# Reading a nanobody interface on a thioredoxin

A tryptophan, set in a loop just ahead of a pair of cysteines, is the landmark of this site on thiol reductase thioredoxin from Flavobacteriales. The binder is a nanobody, and residues are numbered sequentially along each chain, not by an antibody scheme. Every structure and outcome here reflects a computer model's reading of the interface, not an experiment.

Target sequence: MFVEANADDLKTKIEEHQKVMVQYGATWCGNCKITKPKFKRFSREHEDILFIYVDAEKYPESRQLANVSNLPTFASFKNGKLVEEAQGNKIETIEQVLNAIASN

Starting nanobody: QVQLVESGGGLVQAGGTLKLSCAASGSSIIDYLMAWYRQAPGKQRELVASILSDGTTNYADSVKGRFTISKDNAENTLYLRMNSLKPEDTAVYYCKAERWRGNRLVEYWGQGTQVTVSS

Predicted structure:
């Protein structure tokens, strides 16, 4: 399942869902535009995981749940805890972060 | 390139009011996201309030309705008005300025000001 955040509520989302996969981005971020469709494609392959796109400029509380020092940043959460995070624009970066929570 | 200096902390009784200031120098804060964080002894630093460059404000649930963040671009100063203070608000309060340079987040922090709320 893929959603775009419309509020600064990622903390609530990670408490409500066992597995959450996040892309942090921004409207002006060129690399984020490249990675977003790849991120969304993975959501169709993992129906047990909530995939959420978070605007890191608009939603500072959601941003501090991971180390978001560059965009895009990918983060995975399991049982309300950050498990893996990585920055980059390659599909392998998304896979690294996703695979940390996709098993079990 | 941005230097931040907090002031206005001190000892106050529960139910009291304080106004914190964060004077910025080196650059104008008009295009920055400005925020107040606090850290109590033995706890992680937490976001208290933020104000985006467009004026949009956000508050932690624990302070909503009691604290007001504001900034004065002409004075290059960020404020936090704290009403109805509780002992739980005792912490070192830090000012932060951030902006995006390309895809990279650039952050500047102040040194902090102590707020102590006695019962």

At the start, the binder's CDR3 rests W100 against target W28 and its neighbours, pairs E98 with target R63, and makes backbone hydrogen bonds with target S69 and L71. Binder L33, L47 and Y37 meet the target's helical P60, E61 and Q64, respectively. Each candidate carries mutations in the binder and is compared with the reference, the best design so far.

## 1. E98Q

What happens when E98Q turns a CDR3 glutamate into glutamine?

Prediction: Computed binding goes down sharply, and the starting design remains the reference. E98 forms a salt bridge with target R63, whereas the candidate cannot be placed reliably on the target. Glutamine has nearly the same shape, so the lost charge is the likely cause.

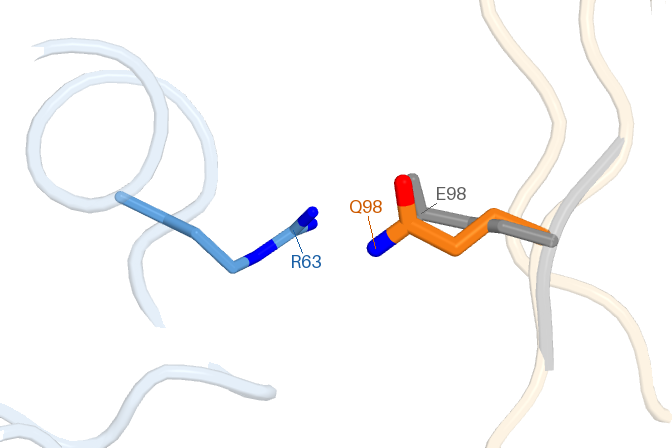
E98Q is laid onto the earlier design's pose near target R63, with the old side chain gray, the new one orange and the target blue. In every panel, a dashed line is a polar contact in that particular model; the description keeps to bonds found in a majority of the models.

## 2. A35F and E107W

How does the design respond to A35F in CDR1 with E107W in CDR3?

Prediction: The modelled interface improves, and this candidate becomes the reference. Neither original residue has a steady contact. Now F35 lies against target P60, which binder L33 stops touching, and W107 meets target S69. The rings plausibly fill unused space, though their contributions cannot be separated.

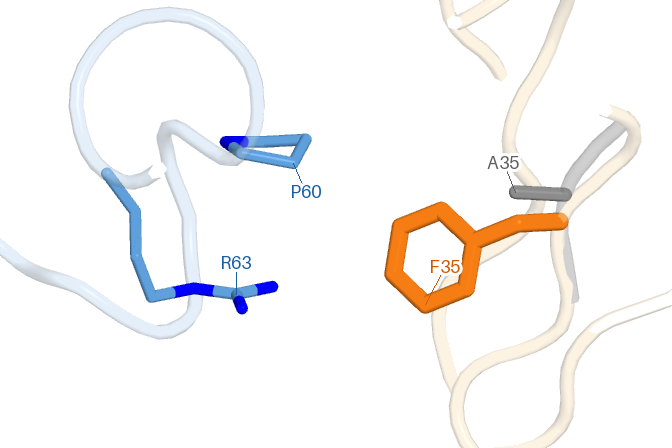
A35F is shown with target P60 and R63.

## 3. F35V and L105F

What follows from F35V in CDR1 and L105F in CDR3?

Prediction: Predicted affinity is much lower, so the reference stands. F35 covers target P60, while L105 sits against target S69 and shares a backbone hydrogen bond with it. The candidate has no dependable docking arrangement. Valine may leave a gap, or phenylalanine may crowd the paired backbones.

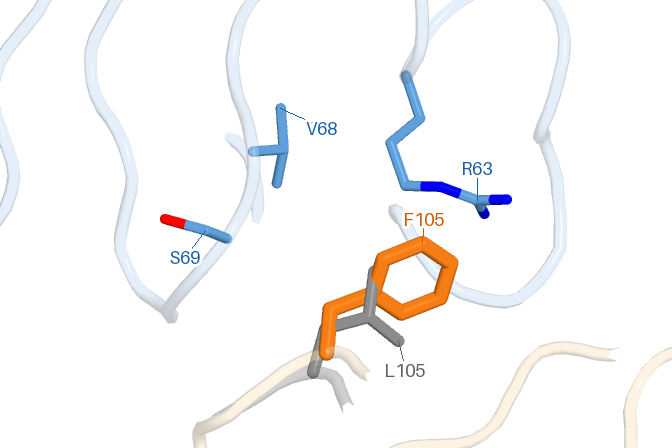
L105F is shown with target R63, V68 and S69.

## 4. L52P and R104Y

Do L52P in CDR2 and R104Y in CDR3 help or hurt?

Prediction: The pair is expected to hurt and is dropped. L52 grazes target E57 and K58, and proline grazes only E57. Tyrosine leans on target N70, but the backbone hydrogen bond between R104 and N70 is gone. That loss, the missing charge or proline's rigidity could be responsible.

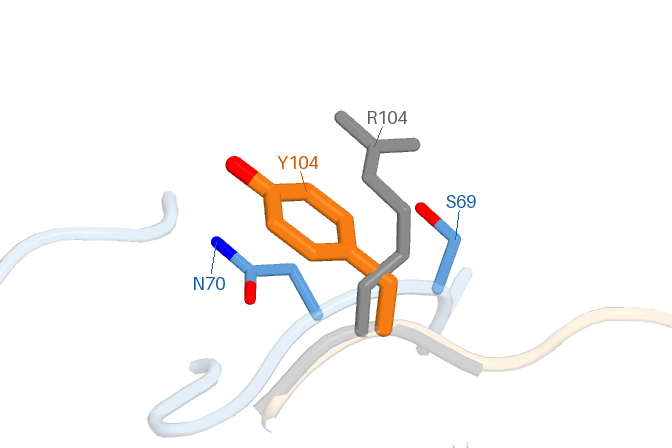
R104Y is shown with target S69 and N70.

## 5. L33D and W100F

What is the effect of L33D in CDR1 together with W100F in CDR3?

Prediction: Computed binding goes up, and both mutations enter the reference. Where L33 only brushes target E57, D33 forms a salt bridge with target R63. F100 keeps tryptophan's contacts with target W28, A56, E57 and L71 and also touches R63. Elsewhere, binder F35 and K96 gain packing and a hydrogen bond, respectively, with target Q64, and binder N58 reaches target E61. Another acid beside the arginine is an attractive explanation, but the smaller ring may contribute too.

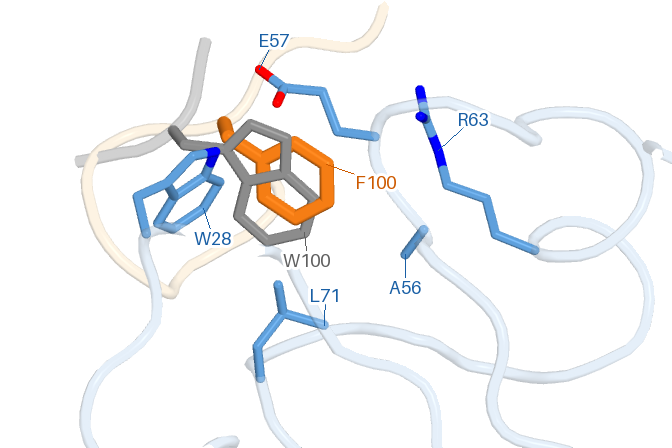
W100F is shown with target W28, A56, E57, R63 and L71.

## 6. K96N

How does K96N, at the base of CDR3, fare?

Prediction: The modelled interface deteriorates badly, and lysine stays. K96 hydrogen-bonds to target Q64, while the asparagine candidate finds no convincing position on the target. The shorter, neutral side chain may fail to reach Q64 or to balance the binder's nearby acids.

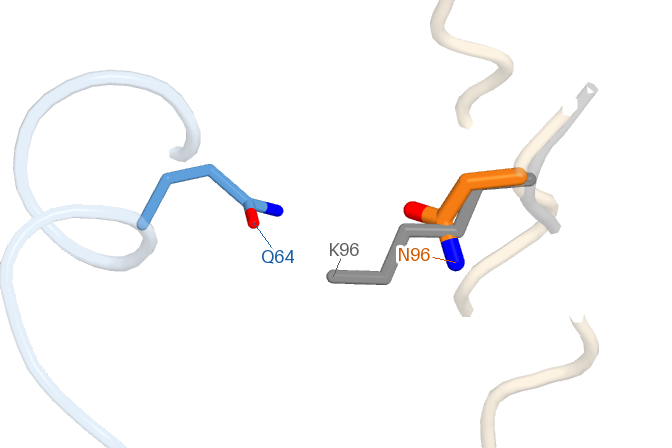
K96N is shown with target Q64.

## 7. F35W and N103H

What do F35W in CDR1 and N103H in CDR3 do together?

Prediction: They are expected to hurt greatly, and neither is kept. In the reference, F35 contacts target P60 and Q64, and N103 bonds backbone to backbone with target L71. With both side chains enlarged, the binder's placement becomes uncertain. Crowding at either position is a possible cause.

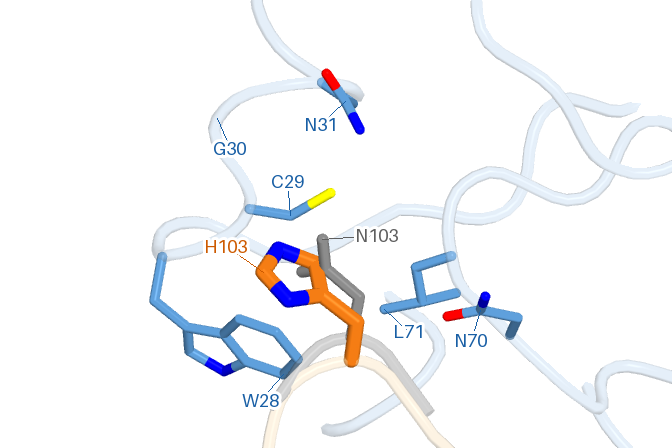
N103H is shown with target W28, C29, G30, N31, N70 and L71.

## 8. E98Q

With D33 now in the binder, what does E98Q do?

Prediction: Predicted affinity is far lower, leaving the reference unchanged. E98 here combines its salt bridge to target R63 with a hydrogen bond to target Q64, and glutamine yields no trustworthy complex. Binder D33 apparently cannot stand in for this charge.

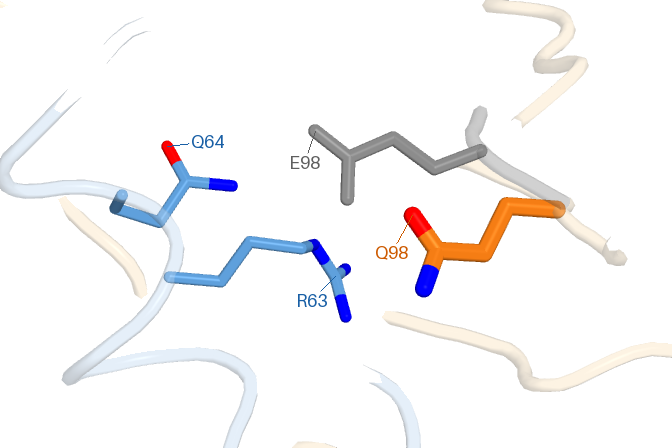
E98Q is shown with target R63 and Q64.

## 9. E98K

What if E98K puts lysine at the same CDR3 position?

Prediction: Computed binding goes down steeply, so E98 is retained. Its links to target R63 and Q64 give way to a complex with no settled geometry. Lysine removes the negative charge, as glutamine does, and probably adds repulsion from the arginine.

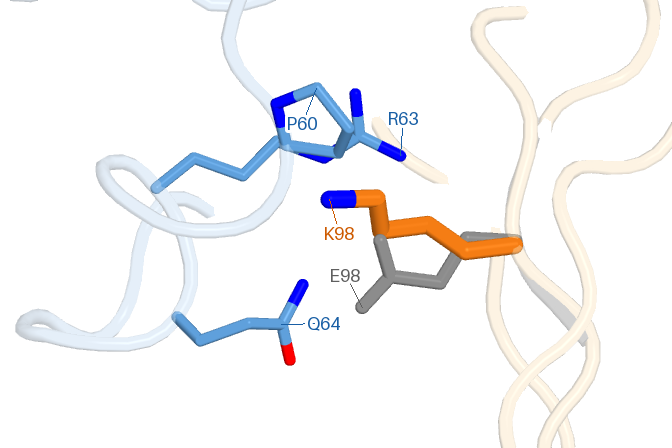
E98K is laid onto the earlier design's pose near target P60, R63 and Q64.

## 10. F100L

Which way does F100L in CDR3 move the design?

Prediction: The modelled interface deteriorates severely, and phenylalanine remains. F100 nestles among target W28, A56, E57, R63 and L71, but the leucine candidate cannot be docked with confidence. Since tryptophan and phenylalanine both fit here, the patch seems to need a broad aromatic face as well as hydrophobicity.

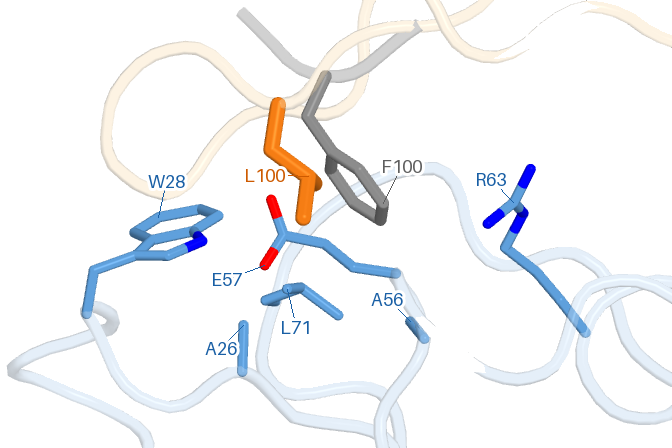
F100L is shown with target A26, W28, A56, E57, R63 and L71.

## 11. L52K

What comes of L52K in CDR2?

Prediction: Predicted affinity is higher, and K52 joins the reference. Leucine and lysine both rest on target P60, so the contacts do not explain the gain. Longer-range attraction to target E57 or E61 is possible, although no salt bridge appears.

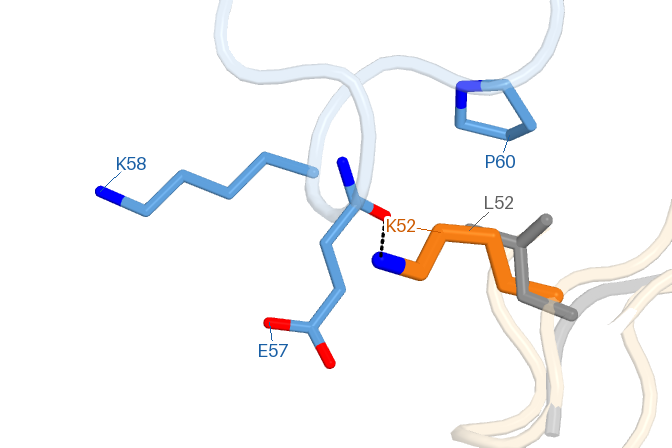
L52K is shown with target E57, K58 and P60.

## 12. E98Q

How does E98Q fare in a binder that carries K52?

Prediction: It is expected to hurt heavily and is discarded. The reference ties E98 to target R63 by a salt bridge and to target Q64 by a hydrogen bond, while the candidate has no reliable placement. The same result across different backgrounds strengthens the case for a negative charge here.

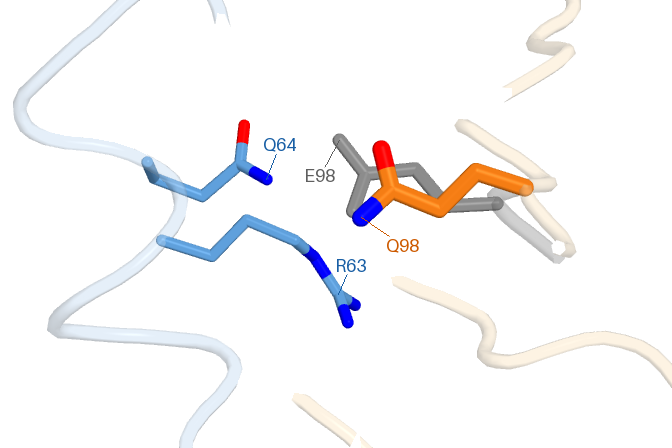
E98Q is shown beside target R63 and Q64.

## 13. R104S

What happens when R104S places serine in CDR3?

Prediction: Computed binding goes down, and arginine stays. Serine preserves the backbone hydrogen bond with target N70 and adds further hydrogen bonding to it, while binder Y37 gains packing against target Q64. These contacts do not account for the decline. Arginine's charge may matter, which would also fit the tyrosine candidate.

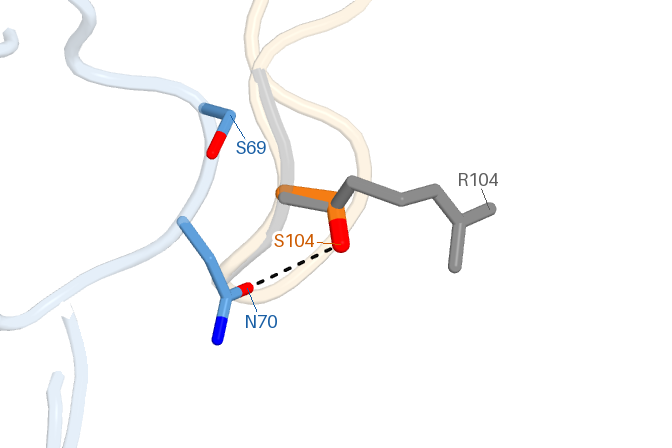
R104S is shown with target S69 and N70.

## 14. F35Q and K52W

How do F35Q in CDR1 and K52W in CDR2 affect the design?

Prediction: Predicted affinity is much lower, and the reference holds. F35 covers target P60 and Q64, whereas glutamine only skims Q64. W52 extends lysine's contact with target P60 to E61 and Q64. Meanwhile, binder Y37 loses its hydrogen bond to target Q64, and binder L47 and S50 lose their packing and hydrogen bond, respectively, with target E61. The new ring may displace these neighbours, or losing F35 may unseat them.

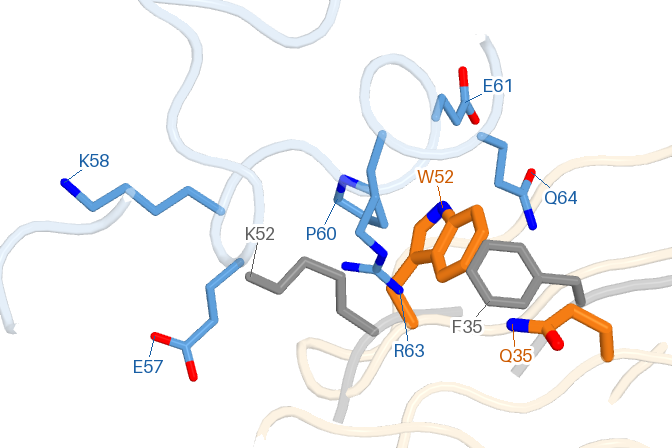
K52W and F35Q are shown with target E57, K58, P60, E61, R63 and Q64.

## 15. Y59S

Does Y59S in CDR2 help or hurt?

Prediction: The mutation is expected to help, and the reference takes it on. Tyrosine and serine each make only glancing contact with target E61, so the contacts leave the gain unexplained.

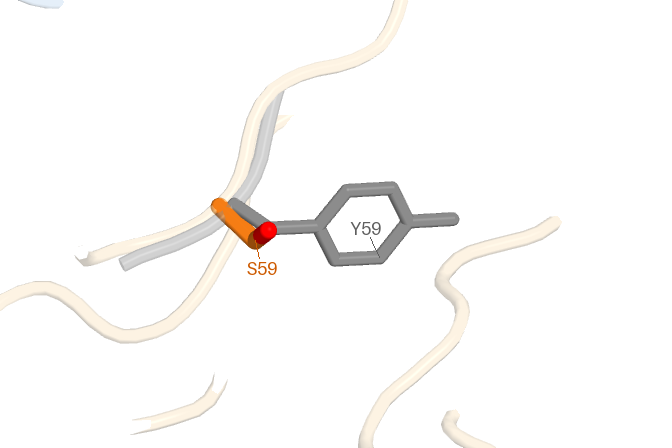
Y59S is shown with no target residue close enough to draw.

## 16. G102D

What is the effect of G102D in CDR3?

Prediction: The modelled interface deteriorates sharply, so glycine is kept. G102 scarcely reaches target W28, yet aspartate leaves the binder without a well-defined position. The loop may need a backbone shape that glycine adopts easily, or may not tolerate the added charge.

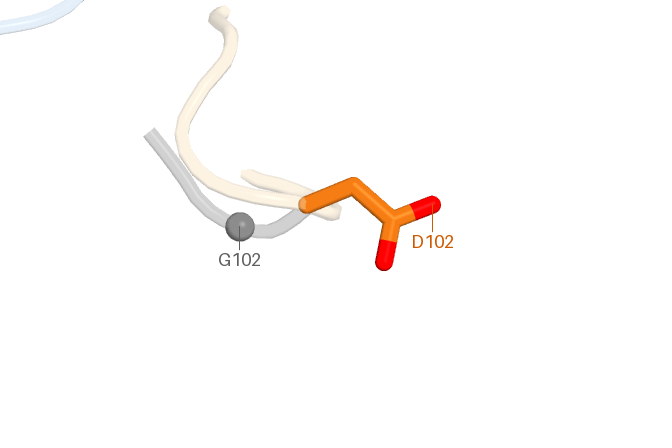
G102D is laid onto the earlier design's pose, with no target residue close enough to draw.

## 17. D33I

How does the design respond to D33I in CDR1?

Prediction: Computed binding goes down by a wide margin, and D33 stays. Isoleucine still lies against target P60 but cannot form aspartate's salt bridge with target R63. This single mutation suggests that the acid matters in its own right.

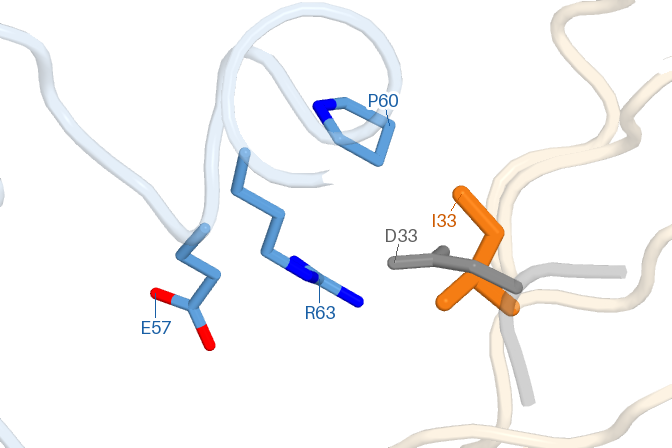
D33I is shown with target E57, P60 and R63.

## The resulting design

Candidate 15 is the best overall, carrying L33D, A35F, L52K, Y59S, W100F and E107W. Its predicted affinity is far higher than the starting nanobody's, and its interface is modelled with confidence.

Final sequence: QVQLVESGGGLVQAGGTLKLSCAASGSSIIDYDMFWYRQAPGKQRELVASIKSDGTTNSADSVKGRFTISKDNAENTLYLRMNSLKPEDTAVYYCKAERFRGNRLVWYWGQGTQVTVSS

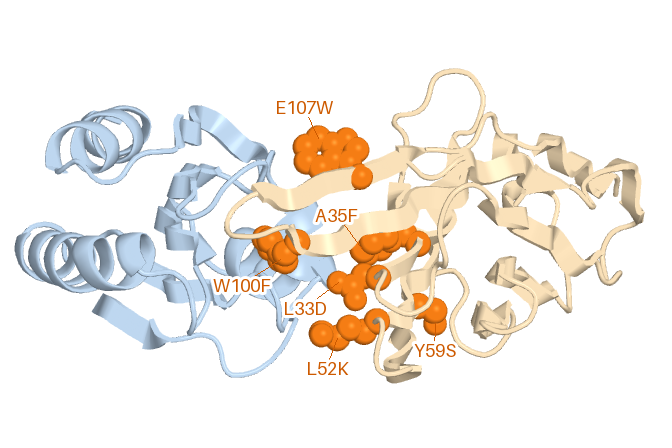
The whole final complex shows the target in pale blue and the binder in pale orange, with side chains that differ from the start as orange spheres.

## What this target wants

The predictions favor acids at binder positions 33 and 98, both paired with target R63, and an aromatic ring at 100 against the patch around target W28. Along the target's helix, they favor binder F35 over P60 and Q64, binder K96 hydrogen-bonded to Q64, and binder K52 beside P60. The evidence for F35, like that for W107 against target S69, comes only from paired mutations.

Binder residues 103 to 105 hold the target's S69 to L71 loop through backbone hydrogen bonds. Glycine at 102, arginine at 104 and serine at 59 are preferred to the alternatives tried, for reasons the contacts do not reveal. Binder Y37, L47, S50 and N58 complete the surface facing target E61 and Q64, but are never varied.

The predictions argue against neutralizing or reversing the binder's acids at 33 and 98, replacing the ring at 100 with leucine, shortening K96 to asparagine, or putting aspartate at 102. More tentatively, they discourage moving away from phenylalanine at 35 and adding bulk at 52, 103 or 105.